# Minibinder substitutions against a Nisaea Hpt domain-containing protein

The target was an Hpt domain-containing protein from Nisaea.

Target sequence: MTDGDLRQAFLALRDEFLEICRGRIGVIERNWSEITSGSDDAKNPEALEFVKREAHTIAGTSGTYGYADVSKSAKELEVLCIRLMDQGVSDMDDAQKEELAAAVTSLLEESTRMFADPEIGTVPF

Starting binder sequence: SDKYNRDFIRYVAEHVLAEFEDALENGQDEQMLGHMARTIRKVGVLVRDGASSPEFRRKGQRLIRVLNEAGDNLEDYLEEIIDALEDILDYLN

The predicted pose of the binder on its target:
Amino acid sequence: MTDGDLRQAFLALRDEFLEICRGRIGVIERNWSEITSGSDDAKNPEALEFVKREAHTIAGTSGTYGYADVSKSAKELEVLCIRLMDQGVSDMDDAQKEELAAAVTSLLEESTRMFADPEIGTVPF
Amino acid sequence: SDKYNRDFIRYVAEHVLAEFEDALENGQDEQMLGHMARTIRKVGVLVRDGASSPEFRRKGQRLIRVLNEAGDNLEDYLEEIIDALEDILDYLN
Repeated sequence: MTDGDLRQAFLALRDEFLEICRGRIGVIERNWSEITSGSDDAKNPEALEFVKREAHTIAGTSGTYGYADVSKSAKELEVLCIRLMDQGVSDMDDAQKEELAAAVTSLLEESTRMFADPEIGTVPF
Repeated sequence: SDKYNRDFIRYVAEHVLAEFEDALENGQDEQMLGHMARTIRKVGVLVRDGASSPEFRRKGQRLIRVLNEAGDNLEDYLEEIIDALEDILDYLN
């Protein structure tokens, strides 16, 4: 048993998080696409609930692995989803829709950088 | 002297402790829990076998015994695993 063995185990743990996170981002993408397509506005509250739930989980777990920008973007998206759901999703005005679009885009961009370069959350040892 | 990097052991233990604490509050998938347990078991082994202090070696041994008792039932032993990890971190900090 060596420090190298421990390092490899921790990197495997991080890799499992990244694999799970890809799936969570996929849920966000699909539900955001449903909202933006406008194909069935009656489903927007449910779609936003899925986005909120996945953002909540991403914010917590990505922070654990030192992906601070992802965690921050996910938290901001979660908070915005909560606010819009409390207001009533059908009552979103154009500025709120733009704010939501920006929050989703930010999370997707940060997550893409994380997946492309997992070393952003480097193990310092 | 110890046969491991003390700062690295602390770093890993702190991160995995946070994951176990999150699992206690919010749940975690079984595959993730398995990876967490395998990772922290290696911390336990490094401490048990590599610490210069007999007291600290016993803390590593305690963590390993808790993990062995849990087996595949990690969800039922989260508090005990957390306690054993905190014991190690208290020594390191």

All structures and binding effects described here were predicted by computation, not measured in a laboratory.

## Trial 1: Position 29

Substituting D to A at position 29 sent predicted binding sharply down. The binder's loop residue D29 had sat near the target's E16, so alanine might have relieved a charge repulsion. However, the variant could not be placed reliably on the target, leaving the loss unexplained.

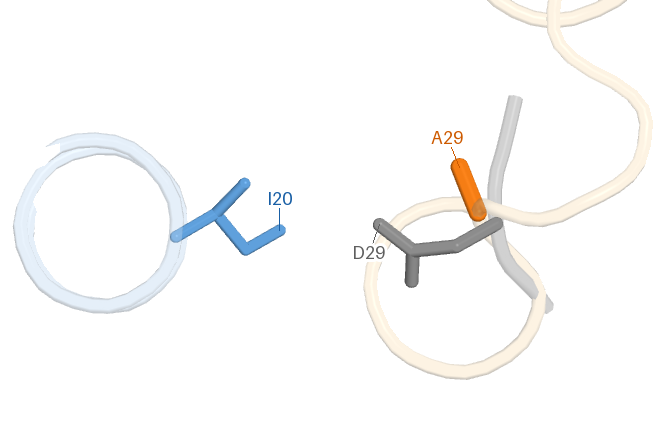
D to A at position 29, overlaid on the earlier pose near target I20, with the old side chain gray, the new one orange and the target blue. Dashes in these pictures mark polar contacts in a single prediction; only those that persist from model to model count as bonds in the text.

## Trial 2: Positions 11 and 16

Against the parent sequence, still the starting binder, Y to V at position 11 with V to Y at position 16 lost heavily on predicted binding. In the binder's first helix, Y11 had rested against target F10, V123, P124 and F125, whereas V11 made no lasting contact. Position 16 traded target F10 for a graze of T64 and Y65, the binder moved, and its V12 also left F10. Losing this hydrophobic packing probably mattered, though neither substitution was tested alone.

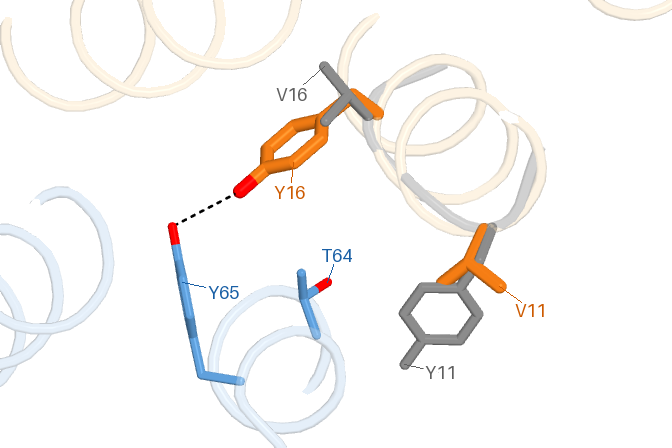
Y to V at position 11 and V to Y at position 16, with target T64 and Y65.

## Trial 3: Position 32

M to D at position 32 left the binder holding the target less tightly in the model. In the second helix, methionine had lain against target L13, E16, F17 and I20. Aspartate instead met T57 and T61, hydrogen-bonding to T57. Its short, charged side chain was probably a poor replacement on that largely nonpolar patch.

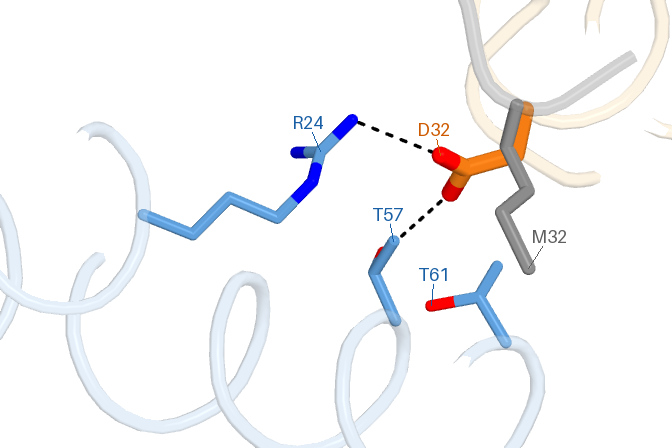
M to D at position 32, with target R24, T57 and T61.

## Trial 4: Positions 4 and 11

When Y to F at position 4 and Y to W at position 11 were applied, predicted binding went down. Loop position 4 only brushed target D3 with either ring. Tryptophan kept target F10, V123 and P124 but exchanged F125 for T64. The larger ring may have fitted less well, although its effect was not isolated.

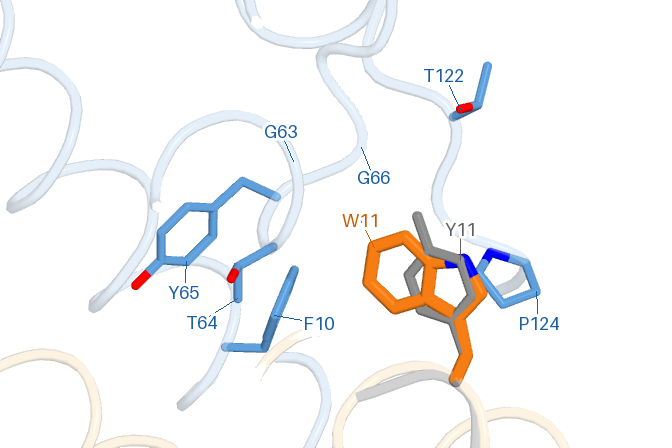
Y to W at position 11, with target residues including F10, T64 and P124.

## Trial 5: Positions 4 and 46

Compared with the parent sequence, Y to F at position 4 with L to I at position 46 lost on predicted binding. Position 4 again just grazed target D3. In the second helix, I46 kept target M1 and L6 but dropped T2, while binder V12 lost target F10. Either substitution could have been responsible.

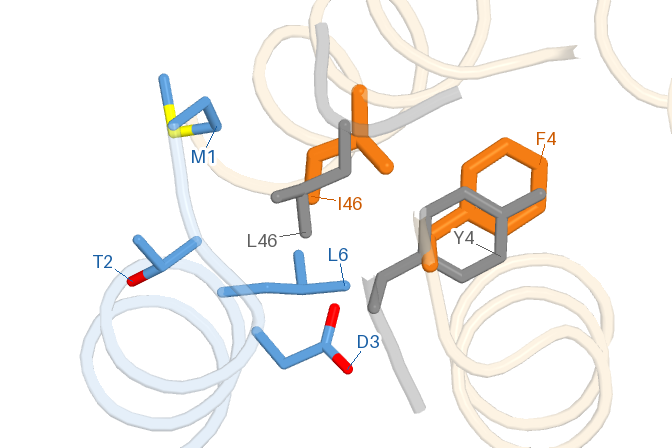
L to I at position 46 and Y to F at position 4, with target M1, T2, D3 and L6.

## Trial 6: Position 43

V to L at position 43 left the binder with a weaker predicted grip. In the second helix, valine had nestled against target L6, which leucine scarcely reached despite its extra carbon. Shape therefore seemed to matter more here than hydrophobic bulk.

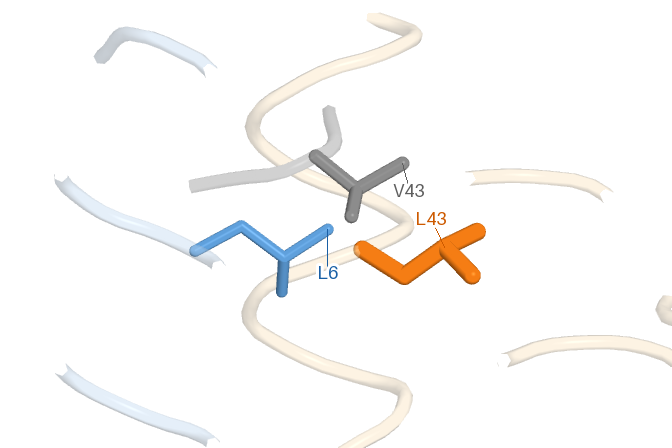
V to L at position 43, with target L6.

## Trial 7: Positions 40 and 46

With I to A at position 40 and L to V at position 46, predicted binding went up substantially. Position 40, in the second helix, had no persistent target contact before or after. V46 kept target M1 and L6 but not T2, and binder E19 gained packing and a hydrogen bond with target T61.

The smaller side chains may have let the helices settle differently on the target, but neither substitution could be credited alone. Both were carried forward in the new parent sequence.

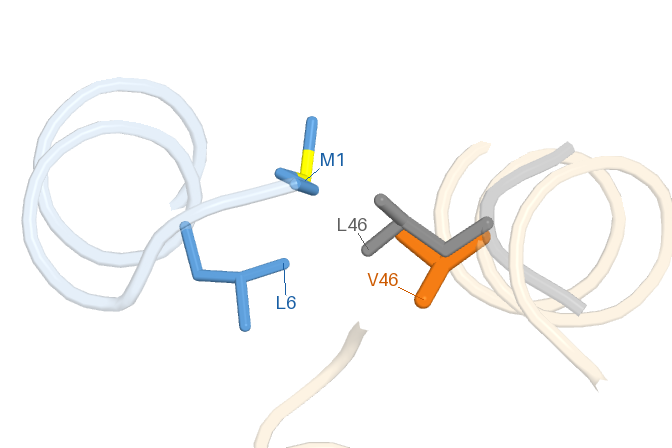
L to V at position 46, with target M1 and L6.

## Trial 8: Positions 3 and 11

Against this new parent sequence, K to M at position 3 with Y to R at position 11 lost on modelled binding. Loop position 3 skimmed target M1 either way. Binder Y11 had hydrogen-bonded to the backbone of target G63 and T64 and leaned on T64, V123, P124 and F125. Arginine merely brushed P124 and F125, and binder E19 lost its packing against target T61. A flexible, charged chain probably could not stand in for the tyrosine ring, though it was not tested alone.

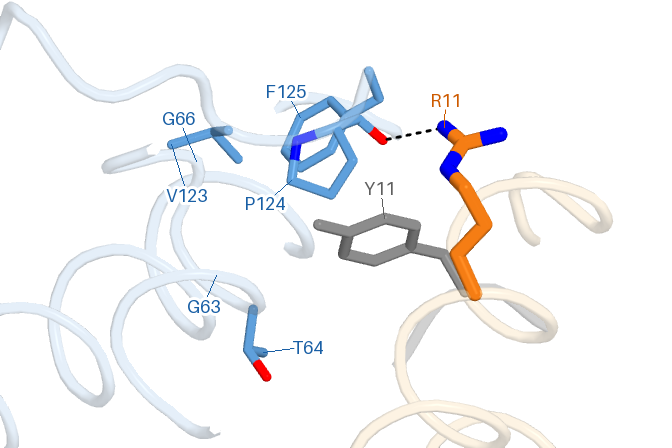
Y to R at position 11, with target G63, T64, G66, V123, P124 and F125.

## Trial 9: Position 42

K to F at position 42 left the binder holding the target more tightly in the prediction. From the second helix, lysine had contacted only target A9, whereas phenylalanine reached L6, A9, F10 and L13. Covering this nonpolar patch with an aromatic ring plausibly explained the gain.

Elsewhere, binder F8 gained target V123 and P124, and binder N5 gained F125, although Y11 lost its hydrogen bond to the target's T64 backbone. F42 joined the parent sequence.

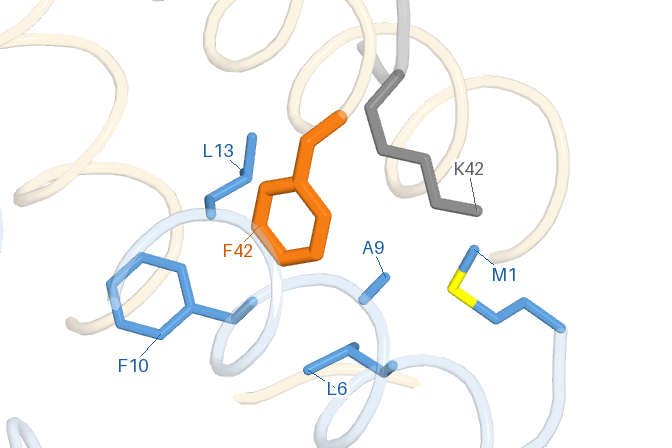
K to F at position 42, with target M1, L6, A9, F10 and L13.

## Trial 10: Position 12

When V to I at position 12 was applied, predicted binding stayed about flat. Both side chains sat against target F10 from the first helix, so the added carbon found no new partner. Valine was retained.

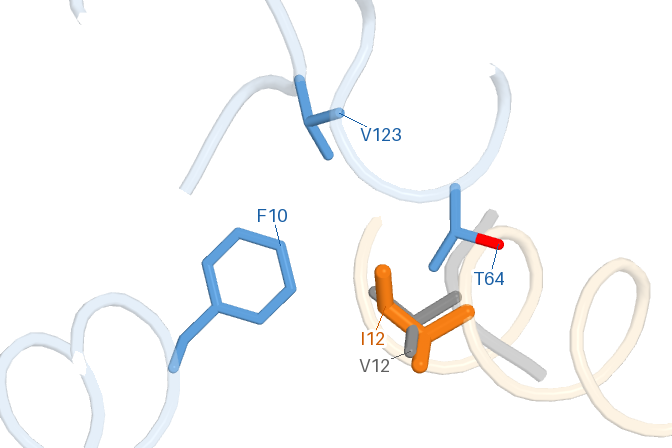
V to I at position 12, with target F10, T64 and V123.

## Trial 11: Positions 5 and 32

N to D at position 5 with M to I at position 32 roughly tied the parent sequence on predicted binding. Loop position 5 stayed against target F125. Position 32 went from target I20, T57 and T61 to R24 and T57, and binder H35 lost its packing against target Y65. These rearrangements appeared tolerable, but neither substitution was kept.

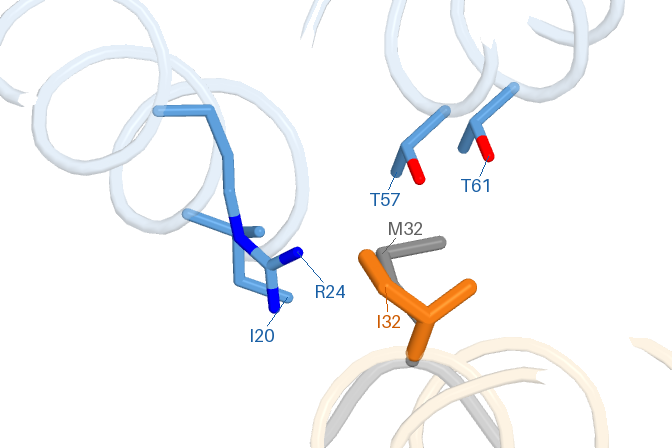
M to I at position 32, with target I20, R24, T57 and T61.

## Trial 12: Positions 32 and 49

M to E at position 32 with D to Y at position 49 left modelled binding about as tight as before. Glutamate gave up target I20 but formed a salt bridge with R24 and a hydrogen bond to T61. Binder Q31 lost its own hydrogen bond to R24, perhaps offsetting those gains.

Farther along the second helix, Y49 grazed target M1 where aspartate had made no stable contact, and binder V46 regained M1. The parent sequence was unchanged.

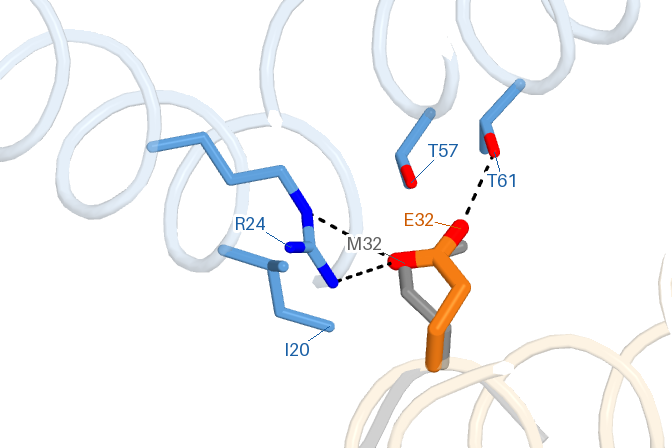
M to E at position 32, with target I20, R24, T57 and T61.

## Trial 13: Positions 8 and 42

With F to L at position 8 and F to E at position 42, predicted binding fell steeply. In the first helix, F8 had spanned target L6, F10, V123, P124 and F125, of which leucine kept only L6. E42 retained target A9 and L13 but lost L6 and F10. Binder N5, H15 and E19 also lost target F125, G63 and G60, respectively.

Removing both rings and placing a charge beside nonpolar residues probably caused the decline, in proportions this trial could not separate.

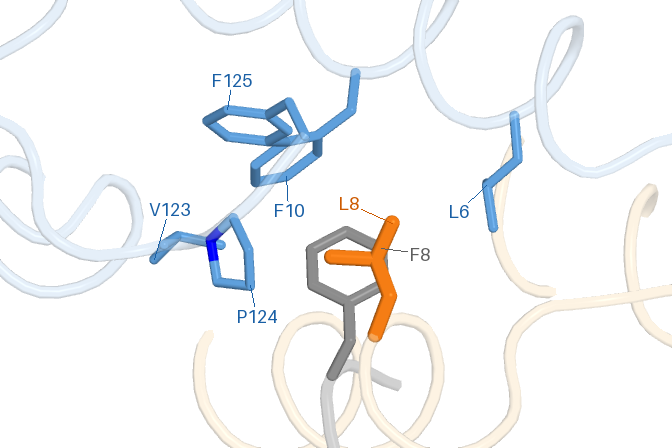
F to L at position 8, with target L6, F10, V123, P124 and F125.

## Trial 14: Position 32

Against the parent sequence, M to E at position 32 alone came out about even on predicted binding. Glutamate again exchanged target I20 for a salt bridge with R24 and a hydrogen bond to T61. Meanwhile, binder E19 lost its hold on T61, and binder F8 lost target V123. The new contacts seemed to replace existing ones, and methionine stayed.

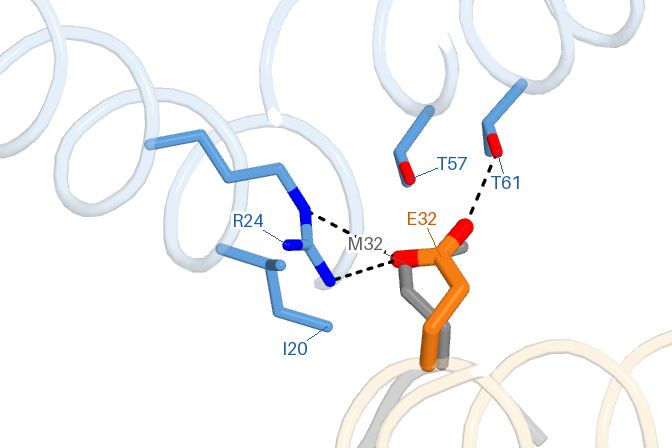
M to E at position 32, with target I20, R24, T57 and T61.

## Trial 15: Position 5

N to D at position 5 left the binder's predicted affinity much the same. Aspartate touched target F125 more lightly than asparagine had, and binder H35 lost its packing against target Y65. Neither contact appeared decisive, and the substitution was not carried forward.

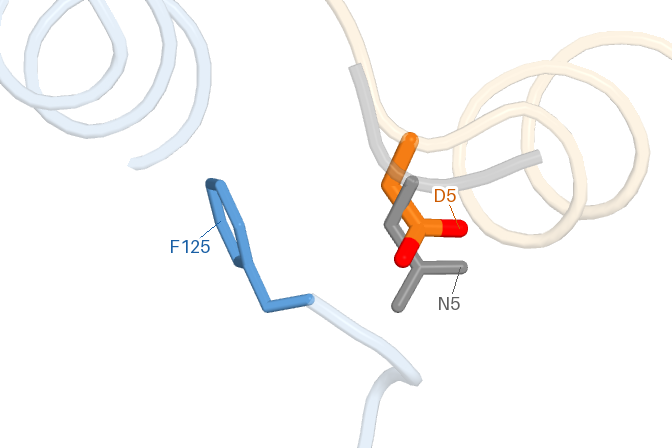
N to D at position 5, with target F125.

## Trial 16: Position 19

When E to P at position 19 was applied, computed binding stayed roughly level. Proline still met target T61 but lacked glutamate's hydrogen bond to it and its contact with G60. Proline could also be expected to strain the first helix, and the contacts did not explain this tolerance. Glutamate was retained.

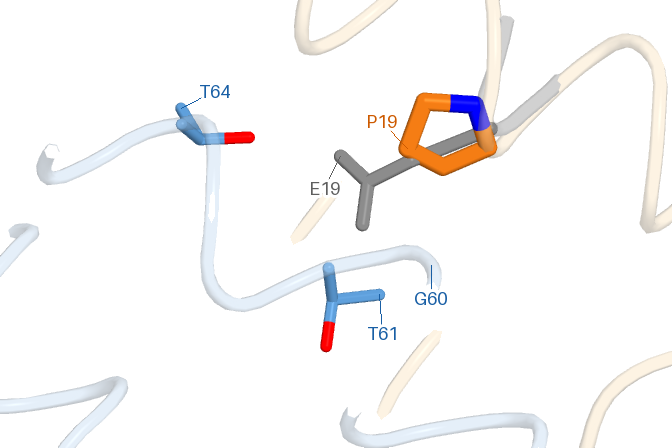
E to P at position 19, with target G60, T61 and T64.

## The resulting design and the target's preferences

The best design came from trial 9 and was predicted to bind far better than the start. It carried I to A at position 40, K to F at position 42 and L to V at position 46.

Final binder sequence: SDKYNRDFIRYVAEHVLAEFEDALENGQDEQMLGHMARTARFVGVVVRDGASSPEFRRKGQRLIRVLNEAGDNLEDYLEEIIDALEDILDYLN

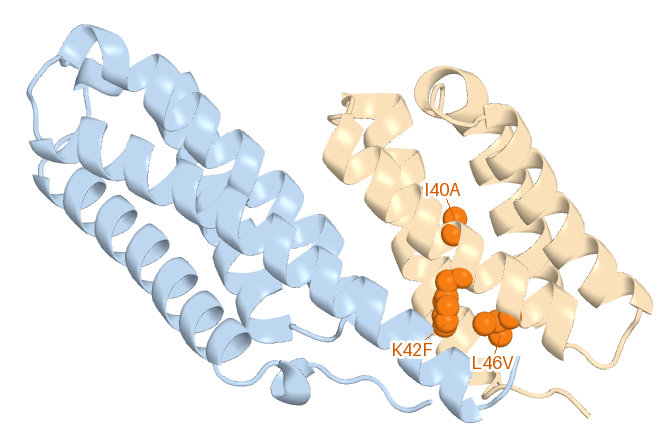
The final complex, with the target pale blue, the binder pale orange and the side chains that differ from the start as orange spheres.

The predictions favored aromatic side chains over the target's nonpolar surface. Binder F42 covered target L6, A9, F10 and L13, while binder F8 bridged L6 and F10 to V123, P124 and F125. Binder Y11 combined ring packing with a hydrogen bond to the target's G63 backbone. Nearby, the predictions favored compact binder residues: valine at position 43, and A40 and V46 as a pair.

Polar contacts completed the modelled interface, though most were not tested individually. Binder D29 and R38 formed salt bridges with target R24 and E16, respectively. Binder H35 and T39 hydrogen-bonded to target Y65, and binder D22 to target H56. Binder positions 5, 12, 19 and 49 tolerated the substitutions tried, and position 32 accepted isoleucine or glutamate in the final background.

The predictions argued against alanine at position 29, aspartate at 32 and leucine at 43, each tested in the starting binder. They also disfavored every variant that replaced Y11 or removed F8 and F42 together.